A phenylalanine in a loop near the target's N terminus stood out at this site, surrounded by side chains from the binder's first and fourth helices. The target was a bacterial addiction module antidote protein of the HigA family, possibly a single domain of it, and the binder was a helical miniprotein of 94 residues.

Target: MTIQRQHLDQIDFSDVAEGADLMPPVTPGEILRTDFMEPLGLSANALAKALHVPPNRITAILNGTRSITADTALRLARYFKTTPQSWLNLQKNYELEVAKRTVGRAIETEVEPYAA

Starting binder: HIDYQKVFKKFKKLILNENYEEAKKLLEEAFKDFGMPHFFEKEYEEFIKEVKKIIKEYDDDDEIITLIIKAIKEFLIKLMRPAKIWEVFLGLNQ

Predicted structure:
Amino acid sequence: MTIQRQHLDQIDFSDVAEGADLMPPVTPGEILRTDFMEPLGLSANALAKALHVPPNRITAILNGTRSITADTALRLARYFKTTPQSWLNLQKNYELEVAKRTVGRAIETEVEPYAA
Amino acid sequence: HIDYQKVFKKFKKLILNENYEEAKKLLEEAFKDFGMPHFFEKEYEEFIKEVKKIIKEYDDDDEIITLIIKAIKEFLIKLMRPAKIWEVFLGLNQ
Repeated sequence: MTIQRQHLDQIDFSDVAEGADLMPPVTPGEILRTDFMEPLGLSANALAKALHVPPNRITAILNGTRSITADTALRLARYFKTTPQSWLNLQKNYELEVAKRTVGRAIETEVEPYAA
Repeated sequence: HIDYQKVFKKFKKLILNENYEEAKKLLEEAFKDFGMPHFFEKEYEEFIKEVKKIIKEYDDDDEIITLIIKAIKEFLIKLMRPAKIWEVFLGLNQ
């Protein structure tokens, strides 16, 4: 489709937001890896040692097979100087995005809104 | 909270007028509270190279505009996804 100059003001960017929303859900592990560990040069073993947790806990979170619990969030927050809520926000958002894509339509069919 | 439509329409106009430094600053200001991704500088440079290549390689103004708009949208998706995730991390998603 060719865009003519006279229509430039009519171009909106709703498809950019939709495109960003359609990207695969992002696990907390992906954020931990790319935005915290990689910039600091931290290995999974080094982080596990620093957090006093088994290395398998860290690798499972990084691989997306294990959720961030409250215990892990507290350890991450202390080490990286964030809030624990930040890590739990990522986990909650991931779980909701996955649920919406897998069971959301069924729930909308099965559950009636409260009639107030 | 970013009014993405307003920012992106202004970015479009700046790119089409070849005001590349102003366009970069617009995005840096709009996303400053989310911490620009460390890859932003490299991605912006690659995006501008693509825009300049389109202008150099095509003769038809409508085709040039079409290809530049496509490149703009592809670039903005890459920028918007990390910003949305950082809004979640910081508790700013409203």

That phenylalanine was target F13. The binder's long helix 4 ran from the target's N terminus, past F13 and V16, to a hydrophobic patch around target F36 and W87. Every structure here, and every gain, loss or tie, was computed rather than measured. Each mutant was compared with the template, meaning the best design so far. Residues belong to the binder unless assigned to the target.

## Mutant 1: L16I/K73I

L16I/K73I was predicted to bind far worse, and no reliable complex emerged. In the template, L16 touched target L8, while K73 lay along target F13 and V16, hydrogen bonded to the D12 backbone and formed a salt bridge with D15. Isoleucine can make neither polar interaction, a plausible cost, although the mutations were not separated.

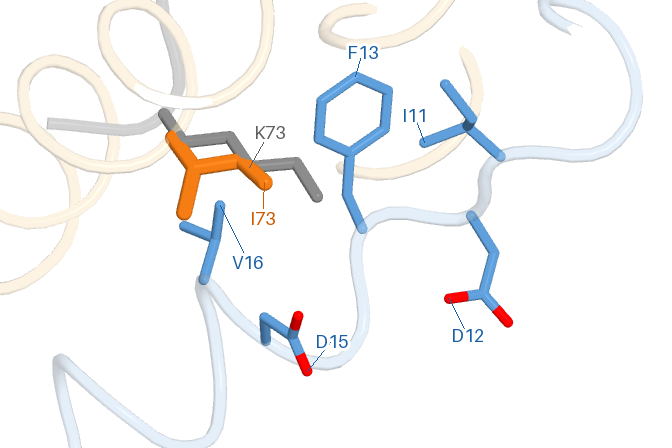
K73I beside target D12, F13, D15 and V16, with the old side chain in gray, the new one in orange and target residues in blue. Only one of the repeated predictions is pictured each time, with dashes for its possible hydrogen bonds; a bond that most other predictions lack is treated as absent in the text.

## Mutant 2: Q5A/F89L

The predicted effect of Q5A/F89L was strongly negative, leaving the binder's placement uncertain. Q5 had hydrogen bonded to the backbone of target F13, and F89 had nestled among target F36, T82, S86, W87 and L90. Both replacements were smaller, so both ends of the interface may have suffered.

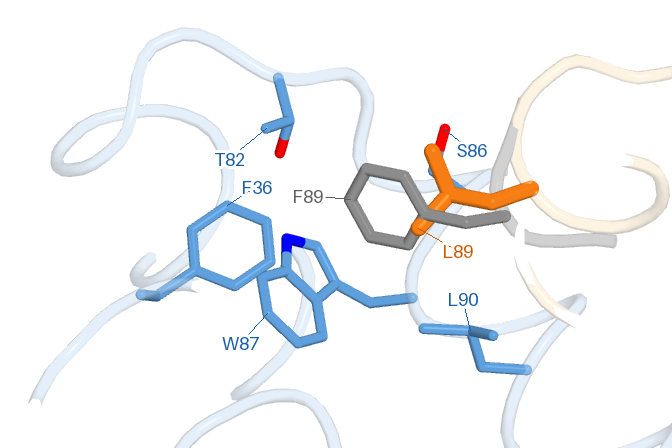
F89L among target F36, T82, S86, W87 and L90.

## Mutant 3: F8L/D62E

F8L/D62E ranked far lower and gave no trustworthy model. F8 had covered target F13 and V16, and D62 had rested against target T2 and Q4. Leucine removed an aromatic ring and glutamate lengthened an acidic side chain, but their shares of the loss could not be told apart.

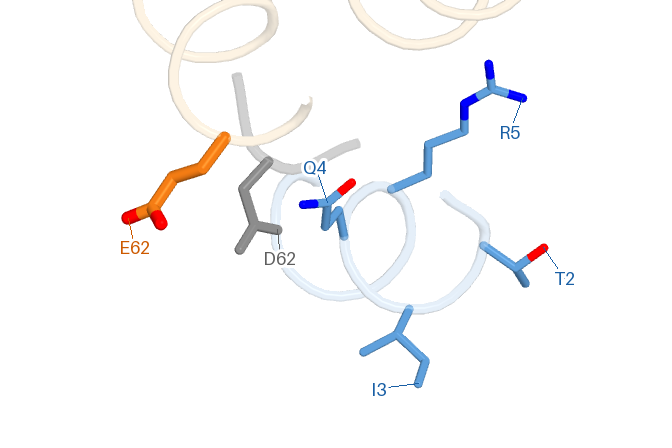
D62E near target T2, I3, Q4 and R5.

## Mutant 4: F8M/L76E

F8M/L76E was expected to be a much weaker binder, with no dependable docking. Both original side chains had packed against target F13 and V16. Burying a carboxylate in such a greasy cluster is usually costly, which made L76E a reasonable suspect, though it was not tested alone.

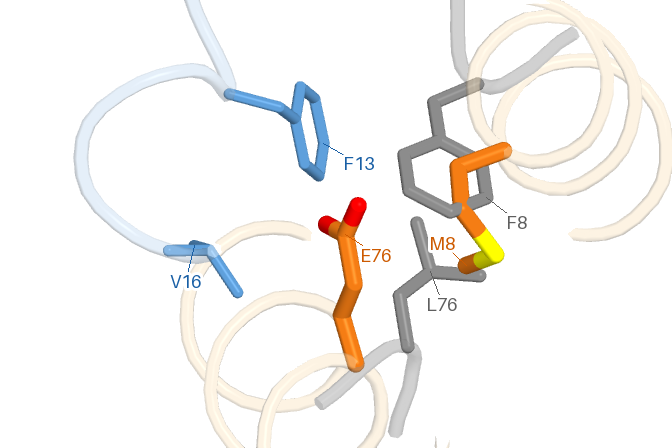
L76E and F8M beside target F13 and V16.

## Mutant 5: I77Y

I77Y was predicted to bind worse. Isoleucine in helix 4 had contacted target V16, G19 and M23, whereas tyrosine kept only G19. Nearby, L76 lost target V16 and R81 lost target A20. The ring was probably too bulky for this close approach between helices.

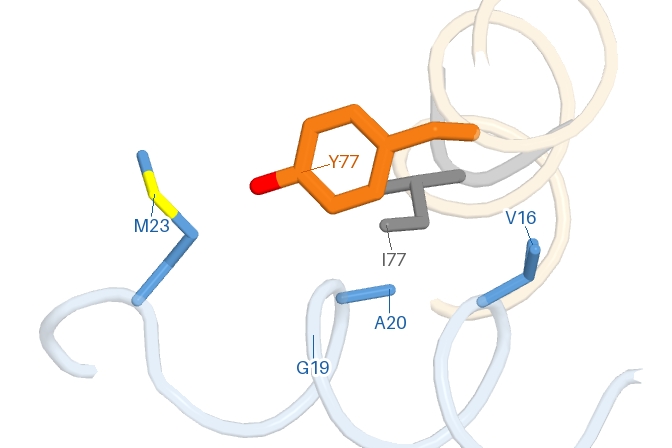
I77Y against target V16, G19, A20 and M23.

## Mutant 6: F89I

On its own, F89I ranked far lower, and the complex could not be modelled with confidence. Isoleucine is hydrophobic, but it is shorter than phenylalanine and branches near the backbone. It presumably could not fill the space that the flat ring had occupied beside target F36, W87 and L90.

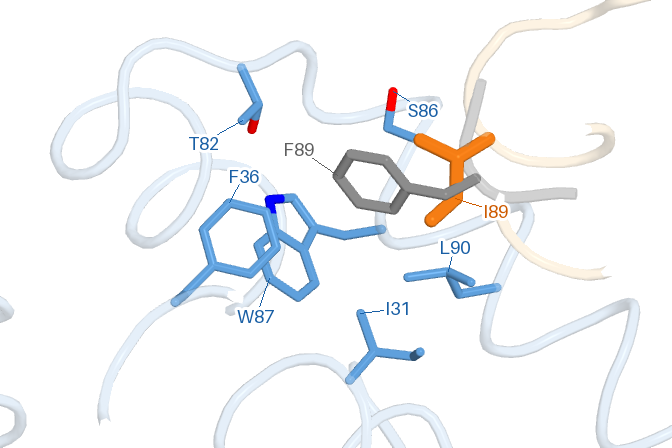
F89I with target I31, F36, W87 and L90.

## Mutant 7: I72L/I77P

For I72L/I77P the predicted effect was severely negative, and no convincing arrangement was found. I72 had only grazed target F13, while I77 had sat firmly on target V16, G19 and M23. Proline lacks the amide hydrogen that a helix needs and may have distorted helix 4, although I72L could also have contributed.

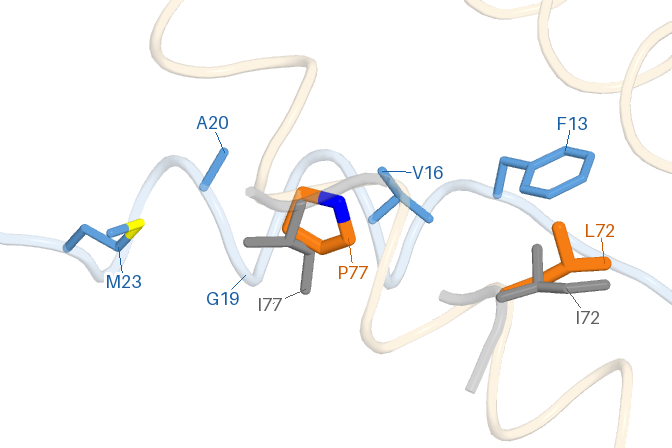
I77P and I72L near target F13, V16, G19 and M23.

## Mutant 8: F8M

F8M alone was expected to be a weaker binder. Methionine still reached target F13 and V16, and neighboring residues even gained packing, so the contacts did not explain the loss. A rigid ring may suit target F13 better than a flexible chain. The drop was milder than with F8M/L76E, implying that the glutamate had added damage.

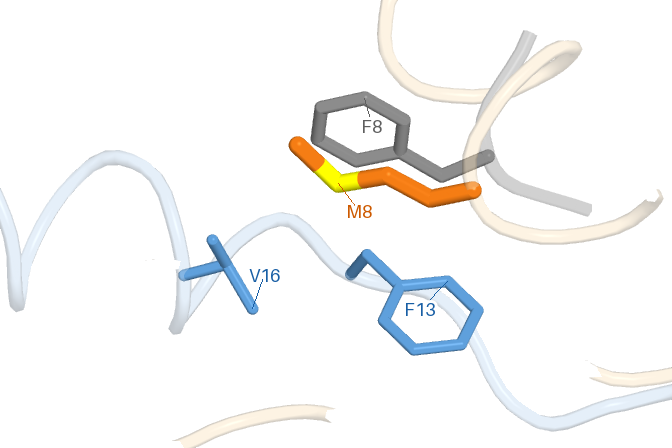
F8M next to target F13 and V16.

## Mutant 9: F89M

F89M was predicted to bind much worse and yielded no credible complex. Methionine has length and flexibility, yet it fared as poorly as isoleucine. Together with the leucine in mutant 2, this suggested that the patch around target F36 and W87 needed an aromatic shape as well as hydrophobicity.

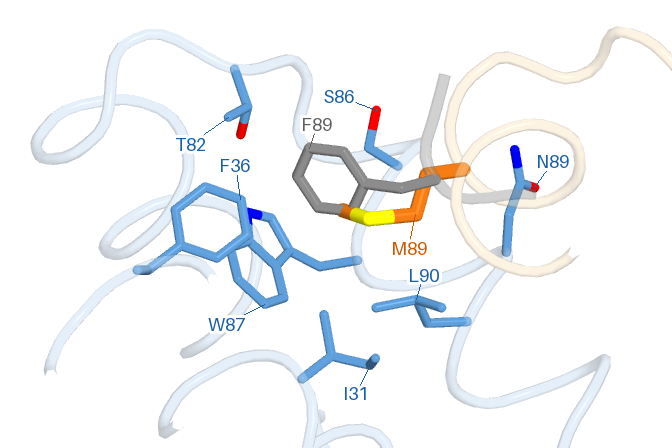
F89M amid target F36, S86, W87 and L90.

## Mutant 10: R81K

R81K ranked about level with the template and was not kept. Lysine retained packing on target A20 and M23 and added V26, but gave up arginine's hydrogen bond to the target P24 backbone. It also formed a salt bridge with target E97 while approaching the positive R101. These gains and losses may have cancelled.

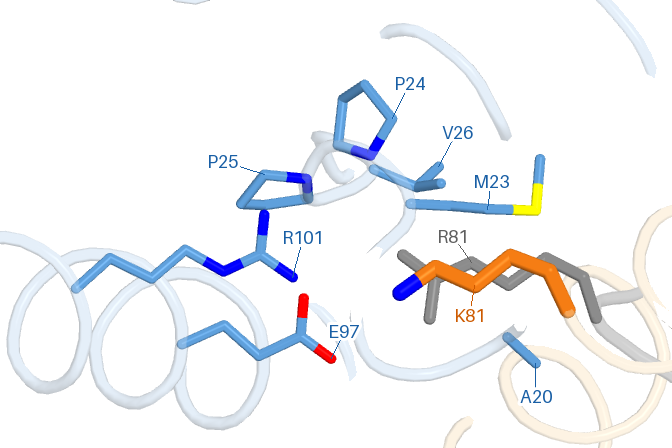
R81K with target M23, P24, V26, E97 and R101.

## Mutant 11: I85M

The predicted effect of I85M was negative. Like isoleucine, methionine touched target V26 and I31, but M80 and R81 both lost target A20. Contacts also appeared elsewhere, including a salt bridge from D61 to target R5, so the cause was unclear. The compact branched side chain may have seated helix 4 better.

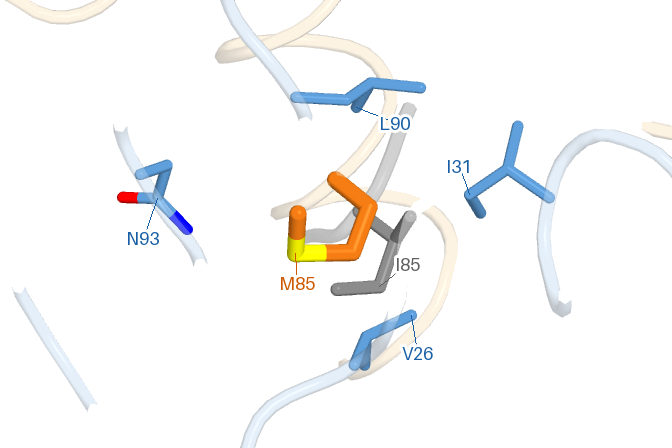
I85M beside target V26 and I31.

## Mutant 12: I69V/I77K

I69V/I77K was expected to be a weaker binder. Valine preserved the contacts with target I3 and I11, whereas lysine held target V16 but lost G19 and M23. As with I77Y, the neighbors L76 and R81 shed packing too. This pointed toward position 77, without clearing I69V.

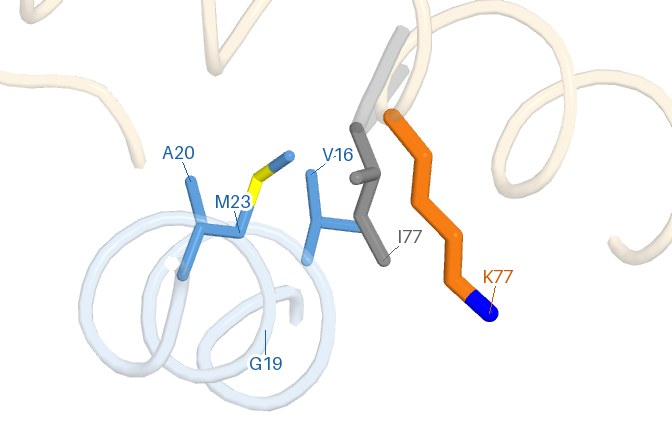
I77K facing target V16, G19, A20 and M23.

## Mutant 13: I69T

I69T ranked far lower, with no reliable placement on the target. I69 had packed against target I3 and I11. Threonine is close to valine in shape, yet the valine-bearing mutant had still docked, so a hydroxyl in this nonpolar spot was the likely problem.

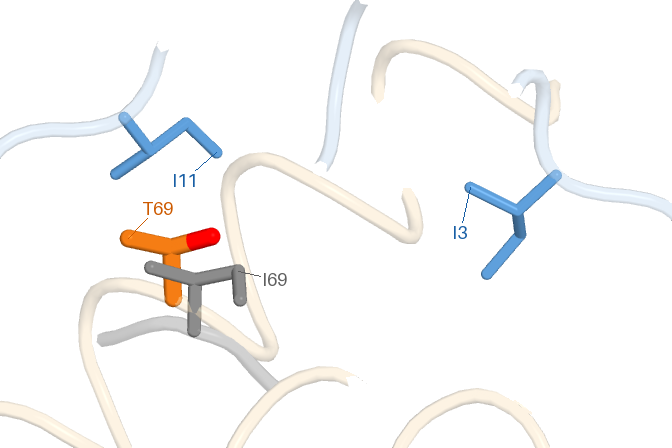
I69T near target I3 and I11.

## Mutant 14: K12M

K12M was predicted to bind better and became the template. Lysine in helix 1 had touched target F13 and hydrogen bonded to the target L8 backbone. Methionine gave up that bond but packed against target L8, I11 and F13, probably suiting this hydrophobic cluster better than a charged group. Q5 also gained a hydrogen bond to target D12, and K9 one to the target D9 backbone, while W86 lost its bond to target D35.

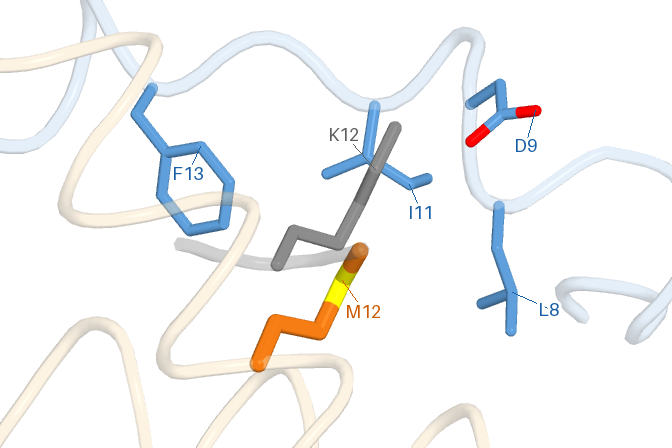
K12M among target L8, D9, I11 and F13.

## Mutant 15: F8L/K13R

Against the K12M template, F8L/K13R had a strongly negative predicted effect. Arginine kept the salt bridge that K13 had made with target D9, but leucine reached only target F13 and lost V16. The binder shifted, and I85 came away from target V26. Although unproven, a loss from removing the ring agreed with every other substitution of F8.

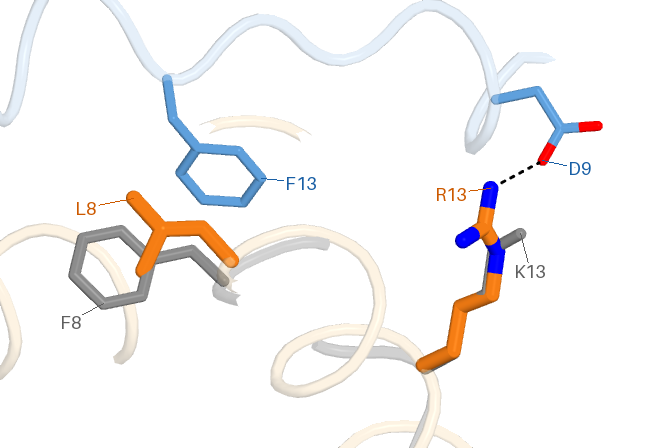
F8L and K13R near target D9 and F13, with the old binder laid onto the new pose.

## Mutant 16: H38Y/I77K

H38Y/I77K was expected to be a far weaker binder. H38, in helix 3, had leaned on target P39, whereas tyrosine found no lasting partner. Lysine at 77 again kept target V16 at the expense of G19 and M23. Both positions lost packing, and either could have driven the decline.

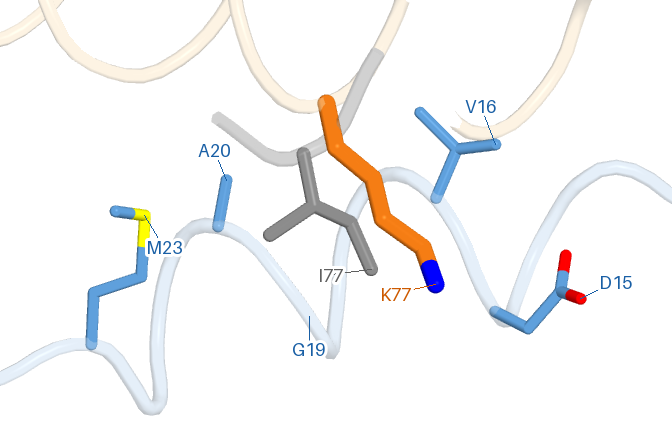
I77K alongside target D15, V16, G19 and M23.

## Mutant 17: R81H/V88E

R81H/V88E ranked much lower. Histidine kept arginine's contacts with target M23 and the P24 backbone and added target A20 and V26. Glutamate hydrogen bonded to target N93, but lost valine's packing on target N89 and L90 and its backbone hydrogen bond to N89. A charge at the edge of this hydrophobic patch seemed the likelier cause.

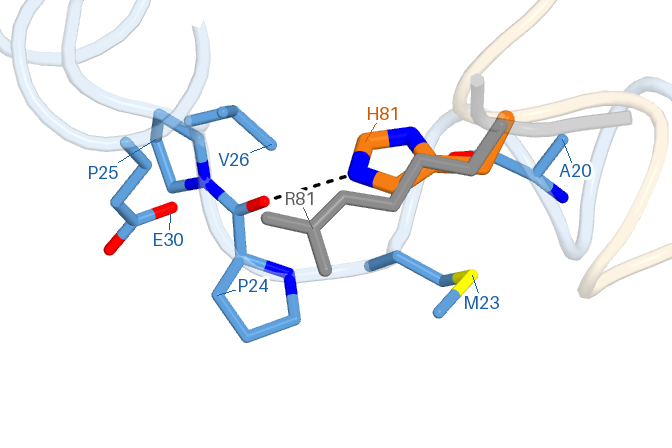
R81H with target A20, M23, P24 and V26.

## Mutant 18: Q5E

Q5E had an essentially neutral predicted effect and was not carried forward. Glutamate kept the hydrogen bond to the target F13 backbone and added one to the target S14 backbone. However, it traded glutamine's hydrogen bond with target D12 for a close approach of like charges, which may have offset the gain.

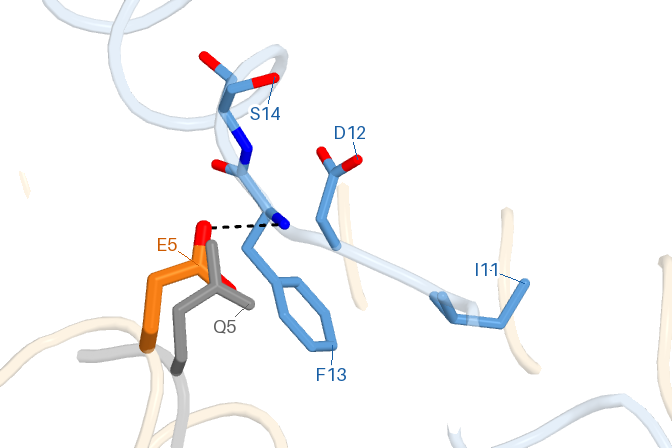
Q5E beside target D12, F13 and S14.

## Mutant 19: R81H/P82H

R81H/P82H was predicted to bind far better and became the template. H81 maintained the contacts with target M23 and the P24 backbone and added packing on target A20. P82 had made no persistent contact, whereas H82 lay against target D35 and hydrogen bonded to it. In helix 3, H38 and K42 both engaged target E38. Removing a proline may also have steadied helix 4, but neither mutation was tested alone. The result further implicated V88E in mutant 17.

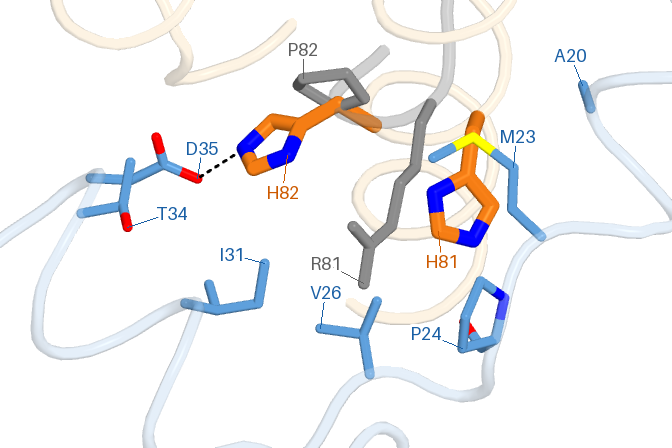
R81H and P82H near target A20, M23, P24 and D35.

## What the target wanted

The best design was K12M/R81H/P82H. It ranked far higher than the starting binder, and its interface was modelled with confidence.

Final binder: HIDYQKVFKKFMKLILNENYEEAKKLLEEAFKDFGMPHFFEKEYEEFIKEVKKIIKEYDDDDEIITLIIKAIKEFLIKLMHHAKIWEVFLGLNQ

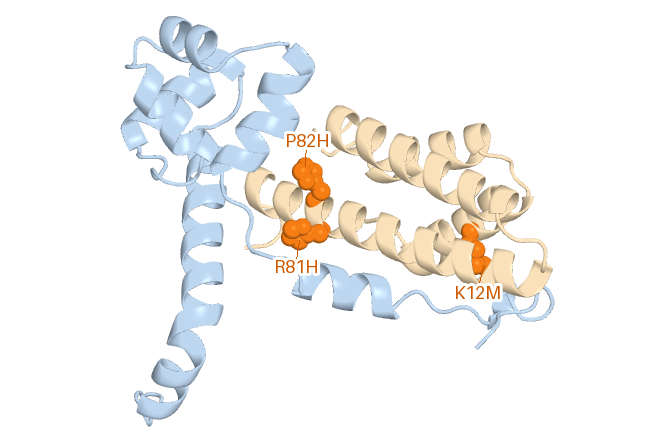
The final complex, with the target in pale blue, the binder in pale orange and side chains that differ from the start as orange spheres.

The predictions favored aromatic rings at both ends of the interface: F8 against target F13 and V16, and F89 beside target F36 and W87. Between them they favored branched hydrophobic residues, most clearly I69 on target I3 and I11, I77 on target V16, G19 and M23, and I85 on target V26 and I31. Methionine suited the cluster at position 12 better than lysine. L76, V88 and the K73 salt bridge to target D15 looked worth keeping, though that evidence came from double mutants.

Polar residues were favored around the rim, notably the histidine pair at 81 and 82, which reached the target P24 backbone and D35. Position 81 also tolerated lysine, and position 5 glutamate. The predictions argued against aliphatic replacements for either ring, a hydroxyl at 69, methionine at 85 and tyrosine at 77, and, less directly, against proline at 77 or charges at 76, 77 and 88.